User: What surface does this minibinder cover on its target, a leucine-rich repeat protein from Brachyspira intermedia?

Target: MLNKITFSEKSKLEYIGELAFSYSTVKEIVIPASVKSIGRKPFGSSLTTVTYLGTKPNTIMNNKNVFDDCVNLKTLLIPNAEDPDDPAWKTFLGHNFTDIRKQ

Starting binder: PNDDDVIAVVRVYKKRKDDGGEEEVVLEVRVYKDGTIDIDPSPDADMEDVEEAVREQPNLSDEDIEEIIAILRGIIESFDN

Here is the predicted structure of the unmutated complex.
Amino acid sequence: MLNKITFSEKSKLEYIGELAFSYSTVKEIVIPASVKSIGRKPFGSSLTTVTYLGTKPNTIMNNKNVFDDCVNLKTLLIPNAEDPDDPAWKTFLGHNFTDIRKQ
Amino acid sequence: PNDDDVIAVVRVYKKRKDDGGEEEVVLEVRVYKDGTIDIDPSPDADMEDVEEAVREQPNLSDEDIEEIIAILRGIIESFDN
Repeated sequence: MLNKITFSEKSKLEYIGELAFSYSTVKEIVIPASVKSIGRKPFGSSLTTVTYLGTKPNTIMNNKNVFDDCVNLKTLLIPNAEDPDDPAWKTFLGHNFTDIRKQ
Repeated sequence: PNDDDVIAVVRVYKKRKDDGGEEEVVLEVRVYKDGTIDIDPSPDADMEDVEEAVREQPNLSDEDIEEIIAILRGIIESFDN
């Protein structure tokens, strides 16, 4: 059973389109630092954890609908964060994360 | 991830005329025992070739095959817009 989506460290992925992973039952996704924008509701409702490989909370042009149906999403992992205590991480991509960790 | 944990490797190549050059890999996917899917995508990957390559994998269940195809379609379509 599939659980997690990751991308190669050399990934040039810049866009995650509307509904791109909406059929997926994965619980985790790693968003590479190369991503510049994310469309409406690209993720499935099984998501519990997002890892973001970028350094700052405002790099991605976010849509407030990115995580609307992600009722199980609580954890944001930010291993490369320049300022992990920045309060903007708490609402990363318009979602109220309750568990934010650098590691 | 450890290479020992890989259960499937999917590679899609760009079609090239046979002029002595090596075929270029335009998409690579590794599927791990723990359910991790590691994707190295490219805008040059043809979705028909992707679907064929995933369906050929002997160690993936039909359910996982369809989910992986759906994930890869979403990624490839993101390159278009």

Advisor: It covers the target's first strand and neighbouring loops. Binder strand 3 pairs with the target backbone from N3 to S8, while binder helix 2 lies across target L2, I5, F7 and F21. All structures and binding outcomes here are computed, not measured.

User: Would I37L+P41V+A70L make binding worse or better?

Advisor: Neither, as predicted, so the start remains the working design. Binder L37 keeps the strand pairing but leaves target L2, V41 loses proline's contact with target F7, and L70 only grazes target A20 and Y23. The contacts don't explain why these losses are tolerated.

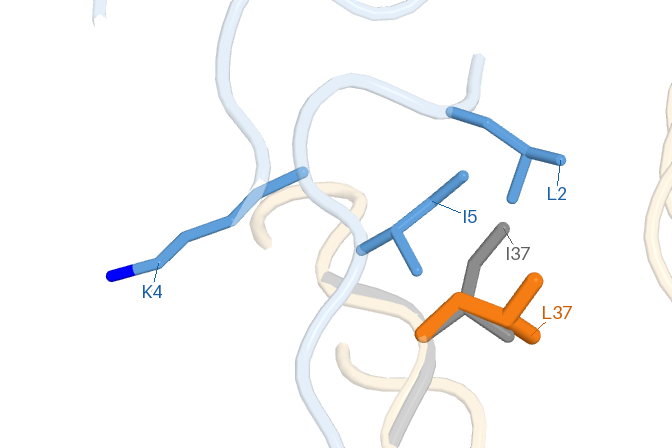
I37L is shown with the old side chain gray, the new one orange, and target L2, K4 and I5 blue. These views use one predicted model apiece and draw its polar contacts as dashes; the discussion ignores those that don't recur across predictions.

User: Is I37N+G74A a downgrade from the working design?

Advisor: Yes, a large predicted downgrade. Binder N37 still pairs with the target strand but puts a polar amide against hydrophobic target L2. On helix 2, A74 meets target A20, while S78 loses its hydrogen bond to target G17. Either substitution could be responsible.

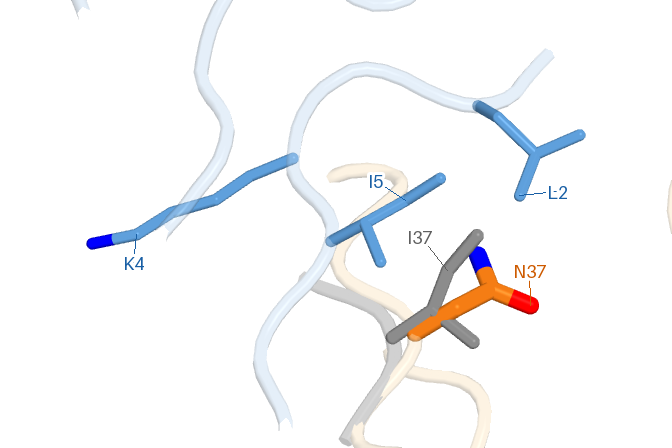
I37N is shown with target L2, K4 and I5.

User: Is G35T+D64V better, worse or the same?

Advisor: Worse, by prediction. Binder T35 gains packing against target M1 and L2 but loses glycine's backbone hydrogen bond to target K4, which may loosen the strand pairing. In helix 2, V64 only brushes target L2, where aspartate packs.

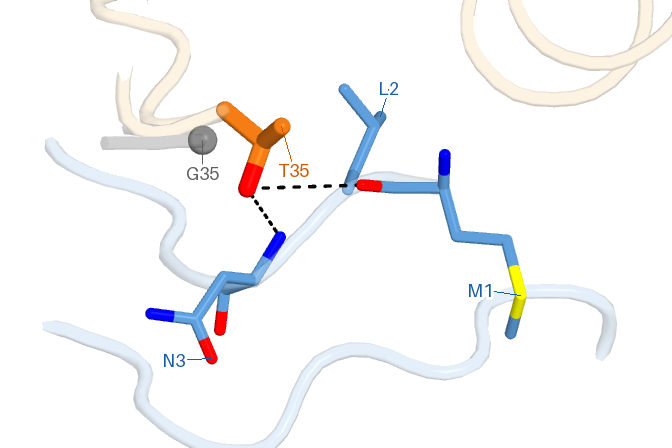
G35T is shown with target M1, L2 and N3.

User: Should I expect I68L+S78K to leave binding intact or change it?

Advisor: Expect a change for the worse. Binder L68 largely withdraws from target L2, and K78 trades serine's hydrogen bond to the target G17 backbone for contact with target Y15. A short hydroxyl may suit that loop better than a long lysine.

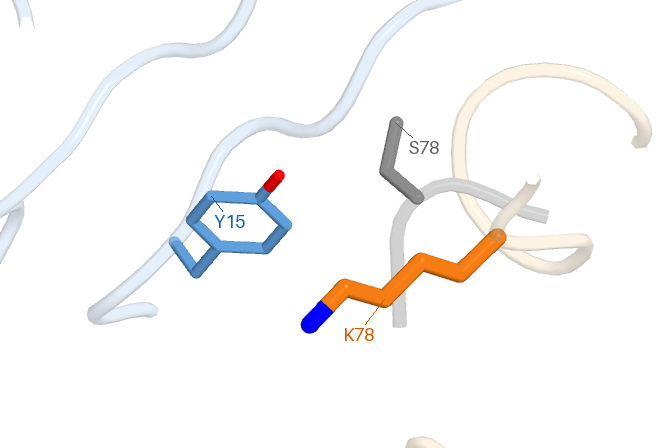
S78K is shown with target Y15, the old binder overlaid on the new pose.

User: Does D38K+I39Q+P41D bring stronger binding?

Advisor: No, predicted binding weakens greatly. All three positions lose their hold on the target stretch from T6 to S8, and the binder shifts, also losing the pairing at its G35. Placing polar groups where isoleucine and proline cover target F7 plausibly contributes.

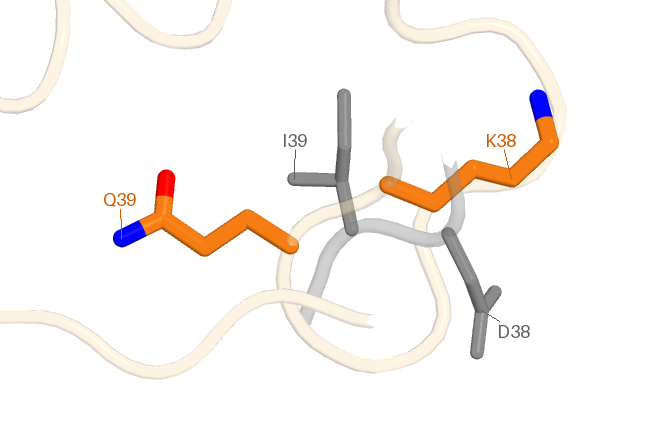
D38K+I39Q is shown with the old binder overlaid on the new pose and no target residue near enough to draw.

User: Is E67A+I68N a better binder than the working design?

Advisor: No, it is predicted to be far poorer, with no reliable placement on the target. Alanine cannot make binder E67's hydrogen bonds to target S24 and T25, and asparagine is a polar replacement for the isoleucine against target L2.

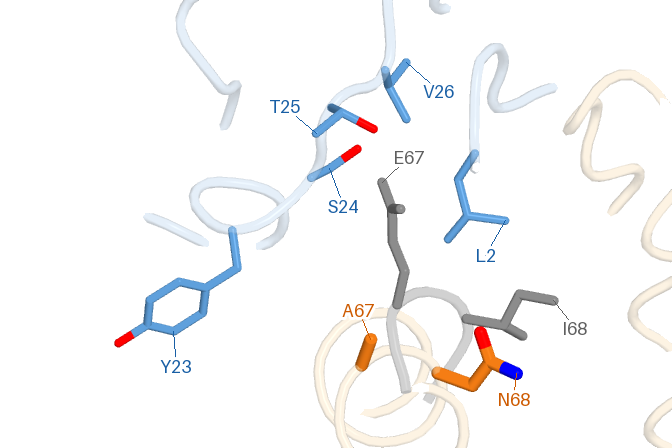
E67A+I68N is shown with target L2, Y23, S24, T25 and V26.

User: Would E67Q+I68P+I71P make binding worse or better?

Advisor: Far worse in the model, which finds no dependable complex. Binder I68 normally rests on target L2, and I71 on target I5, F21 and S24. Two prolines probably disrupt helix 2, so the variant says little about glutamine at 67.

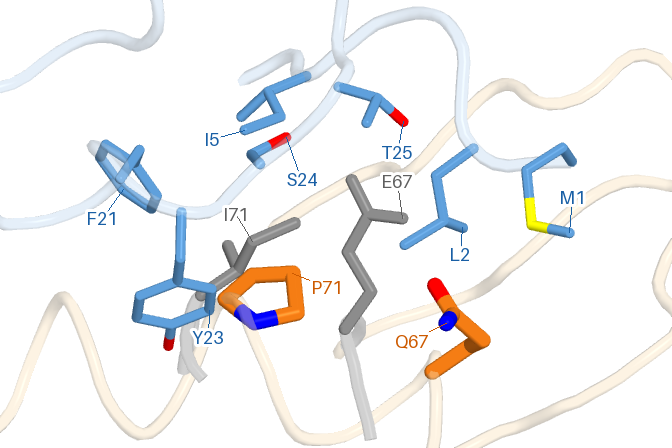
E67Q+I71P is shown with target residues including L2, I5, F21, S24 and T25.

User: Should I37L+E67Y+I71L count as a downgrade?

Advisor: Yes, a severe one by prediction. Binder L37 keeps the pairing, Y67 still hydrogen-bonds to target S24 and the T25 backbone, and L71 retains target I5 and F21 but loses S24. With so much preserved, the contacts don't explain the size of the drop.

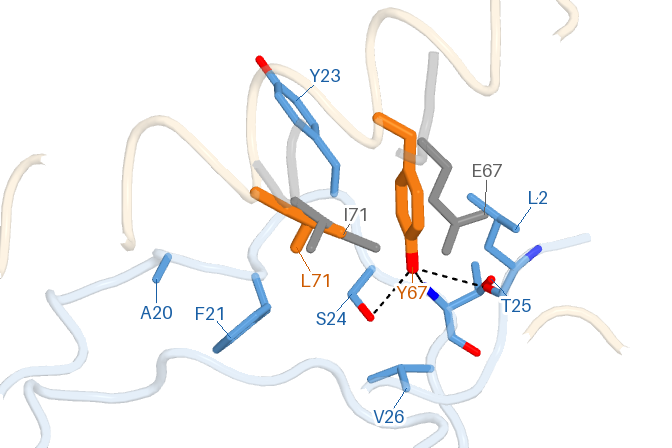
E67Y+I71L is shown with target residues including L2, F21, Y23, S24 and T25.

User: How does E67H+G74D compare with the working design?

Advisor: It is predicted to be worse. Binder H67 stays against target L2 but lacks glutamate's hydrogen bonds to target S24 and T25. Binder D74 brings a charge against target A20, possibly displacing the helix, since binder I71 and S78 each lose a contact.

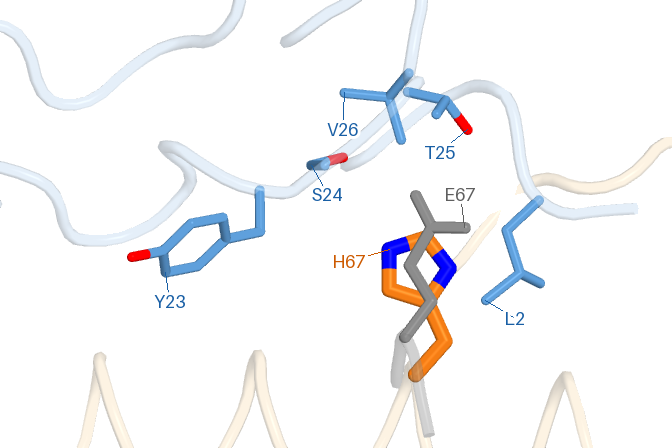
E67H is shown with target L2, Y23, S24, T25 and V26.

User: Should I expect I37L+D38H+N81Q to change binding?

Advisor: Yes, for the better in the model, and this becomes the working design. Binder H38 exchanges aspartate's hydrogen bonds for packing across target T6, F7 and S8, a surface its ring may suit. Binder L37 keeps the pairing, and the terminal residue 81 has no stable contact before or after. No substitution can be credited individually.

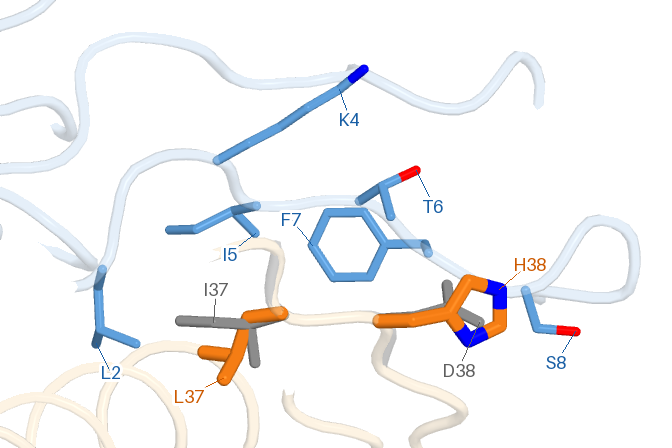
I37L+D38H is shown with target L2, K4, I5, T6, F7 and S8.

User: Does I39M+S78M strengthen binding?

Advisor: No, modelled binding weakens. Binder M39 keeps isoleucine's backbone bonds and contact with target F7, though methionine generally favors strands less. Binder M78 spreads over target Y15, I16, G17 and A20 but gives up serine's hydrogen bond. Extra contact apparently doesn't compensate.

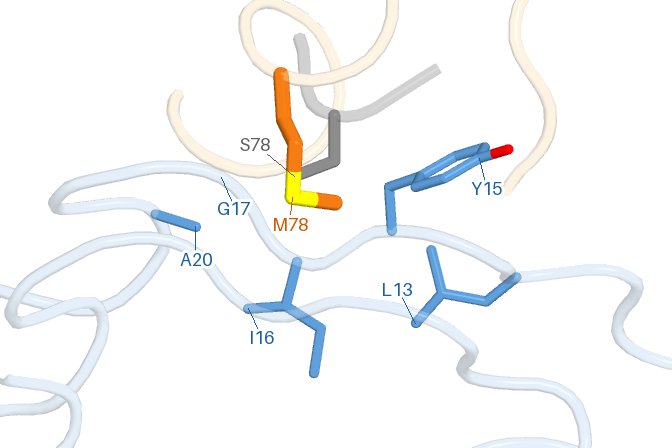
S78M is shown with target L13, Y15, I16, G17 and A20.

User: Is G20S+I75V a better binder than the working design?

Advisor: Yes, it is predicted to be better and becomes the working design. The smaller binder V75 still rests on target F7 and F21, while binder loop position 20 makes no lasting target contact either way. The contacts leave the gain unexplained.

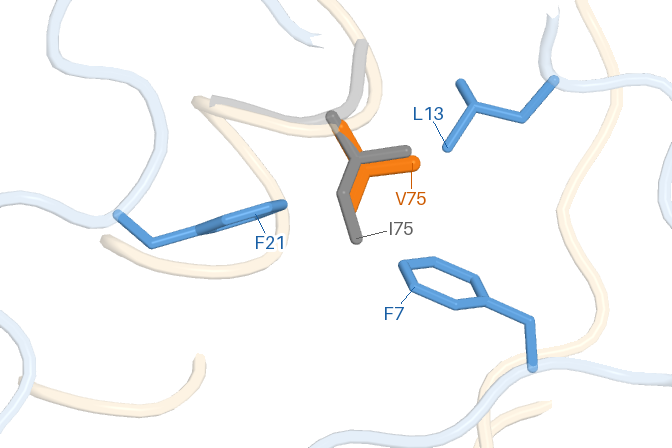
I75V is shown with target F7, L13 and F21.

User: Would G74F+S78T make binding worse or better?

Advisor: Much worse, as computed. Where glycine only skims the surface, binder F74 presses on target I16, G17 and A20, and T78 bonds to target Y15 instead of G17. Binder P41, I71 and F79 all lose contacts, suggesting that added bulk unseats the binder.

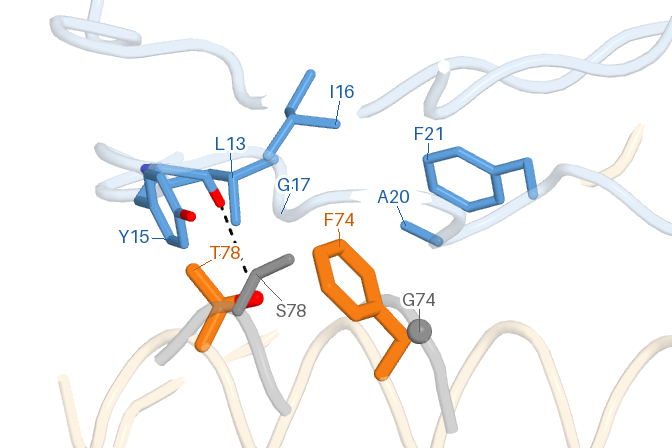
G74F+S78T is shown with target L13, Y15, I16, G17, A20 and F21.

User: Is L37K+D64R+G74Q a downgrade?

Advisor: Yes, a major predicted downgrade, with no credible bound arrangement. Binder K37 puts a charge in the pairing strand near hydrophobic target residues, R64 reverses the charge of an aspartate now bonded to the target M1 backbone, and Q74 adds bulk near target A20. Any of these could contribute.

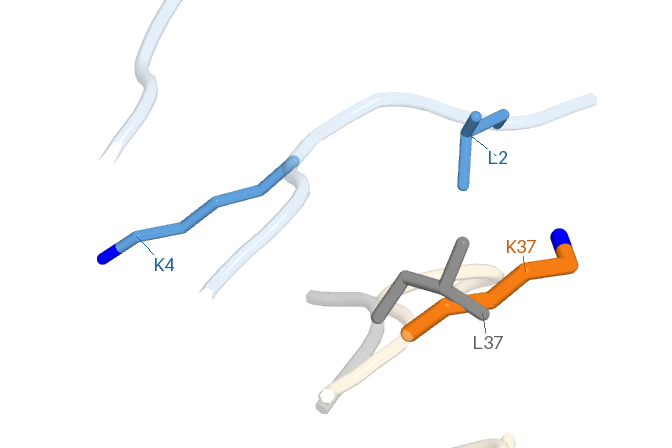
L37K is shown with target L2 and K4.

User: Is T36I+S78F better, worse or the same?

Advisor: Far worse, by prediction. Binder I36 lies against target K4 as threonine does. Binder F78 touches target G17 but has no hydroxyl to bond with it. Binder D64 and I71 also lose contacts with target M1 and S24 respectively, hinting that the helix is disturbed.

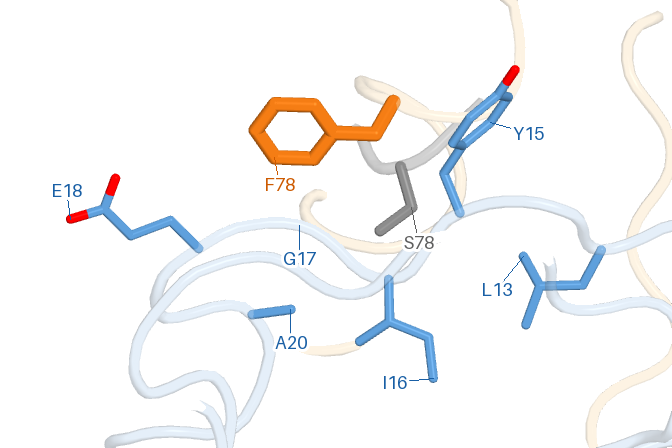
S78F is shown with target L13, Y15, I16, G17, E18 and A20.

User: Would T36D+L37G+S78T leave binding intact or change it?

Advisor: Expect a large change for the worse. Binder D36 nearly loses target K4, and G37 keeps the backbone pairing but may make the strand too flexible. Binder T78 swaps the bond to target G17 for packing on Y15, while binder V75 exchanges target F21 for L13.

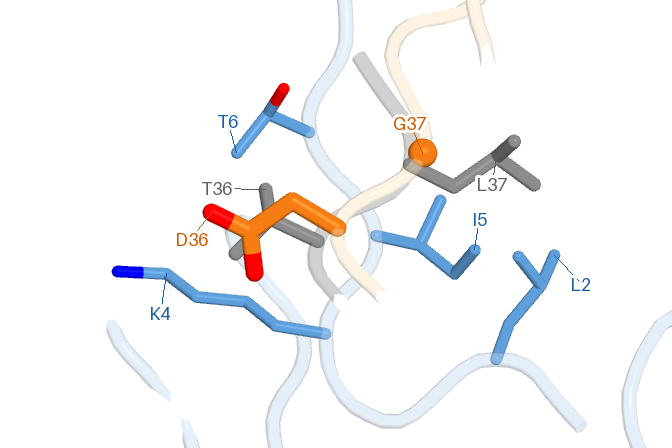
T36D+L37G is shown with target L2, K4, I5 and T6.

User: Does D34T+G74L bring stronger binding?

Advisor: No, predicted binding falls sharply. Binder loop residue T34 gains a backbone hydrogen bond to target N3, and L74 reaches target L19 and Y23. However, binder E67 loses its bond to target S24, and binder I71 and V75 lose packing, again suggesting too little room at 74.

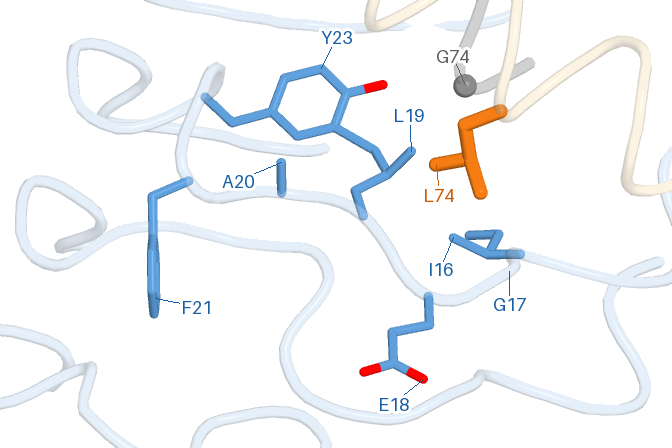
G74L is shown with target residues including G17, L19, A20, F21 and Y23.

User: Which design is best overall?

Advisor: The one carrying G20S+I37L+D38H+I75V+N81Q, which is predicted to bind better than the start. Its interface is confidently modelled, and here binder Q81 rests against target Y15.

Final binder: PNDDDVIAVVRVYKKRKDDSGEEEVVLEVRVYKDGTLHIDPSPDADMEDVEEAVREQPNLSDEDIEEIIAILRGVIESFDQ

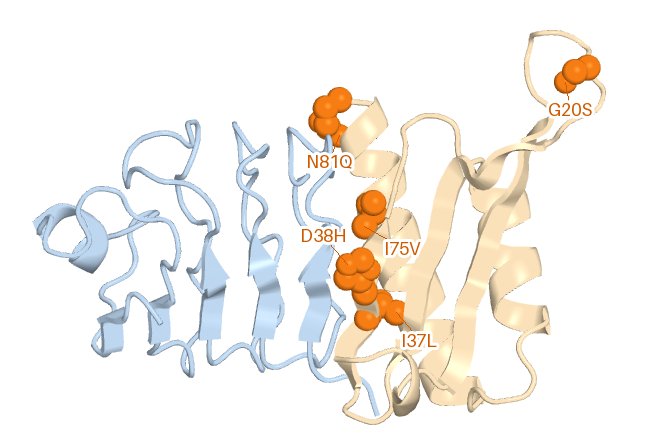
The final complex shows the target in pale blue, the binder in pale orange, and side chains differing from the start as orange spheres.

User: What does this target want from a binder?

Advisor: The predictions favor a paired strand beside a closely fitting helix, though preferences at single positions are inferred from combined substitutions. On the strand, binder G35, 37 and 39 supply the backbone bonds. The favored side chains are isoleucine or leucine at 37, histidine at 38, and isoleucine at 39 against target F7.

On the helix, they favor E67 for hydrogen bonds to target S24 and T25, and hydrophobic I68, I71, V75 and F79 over target L2, I5, F7, L13 and F21. Binder G74 leaves room near target A20, and the small hydroxyl of binder S78 reaches the target G17 backbone. Every variant altering 67, 74 or 78 fares worse. The predictions argue against bulk at 74 or 78, prolines within the helix, and polar replacements at 37, 39 or 68.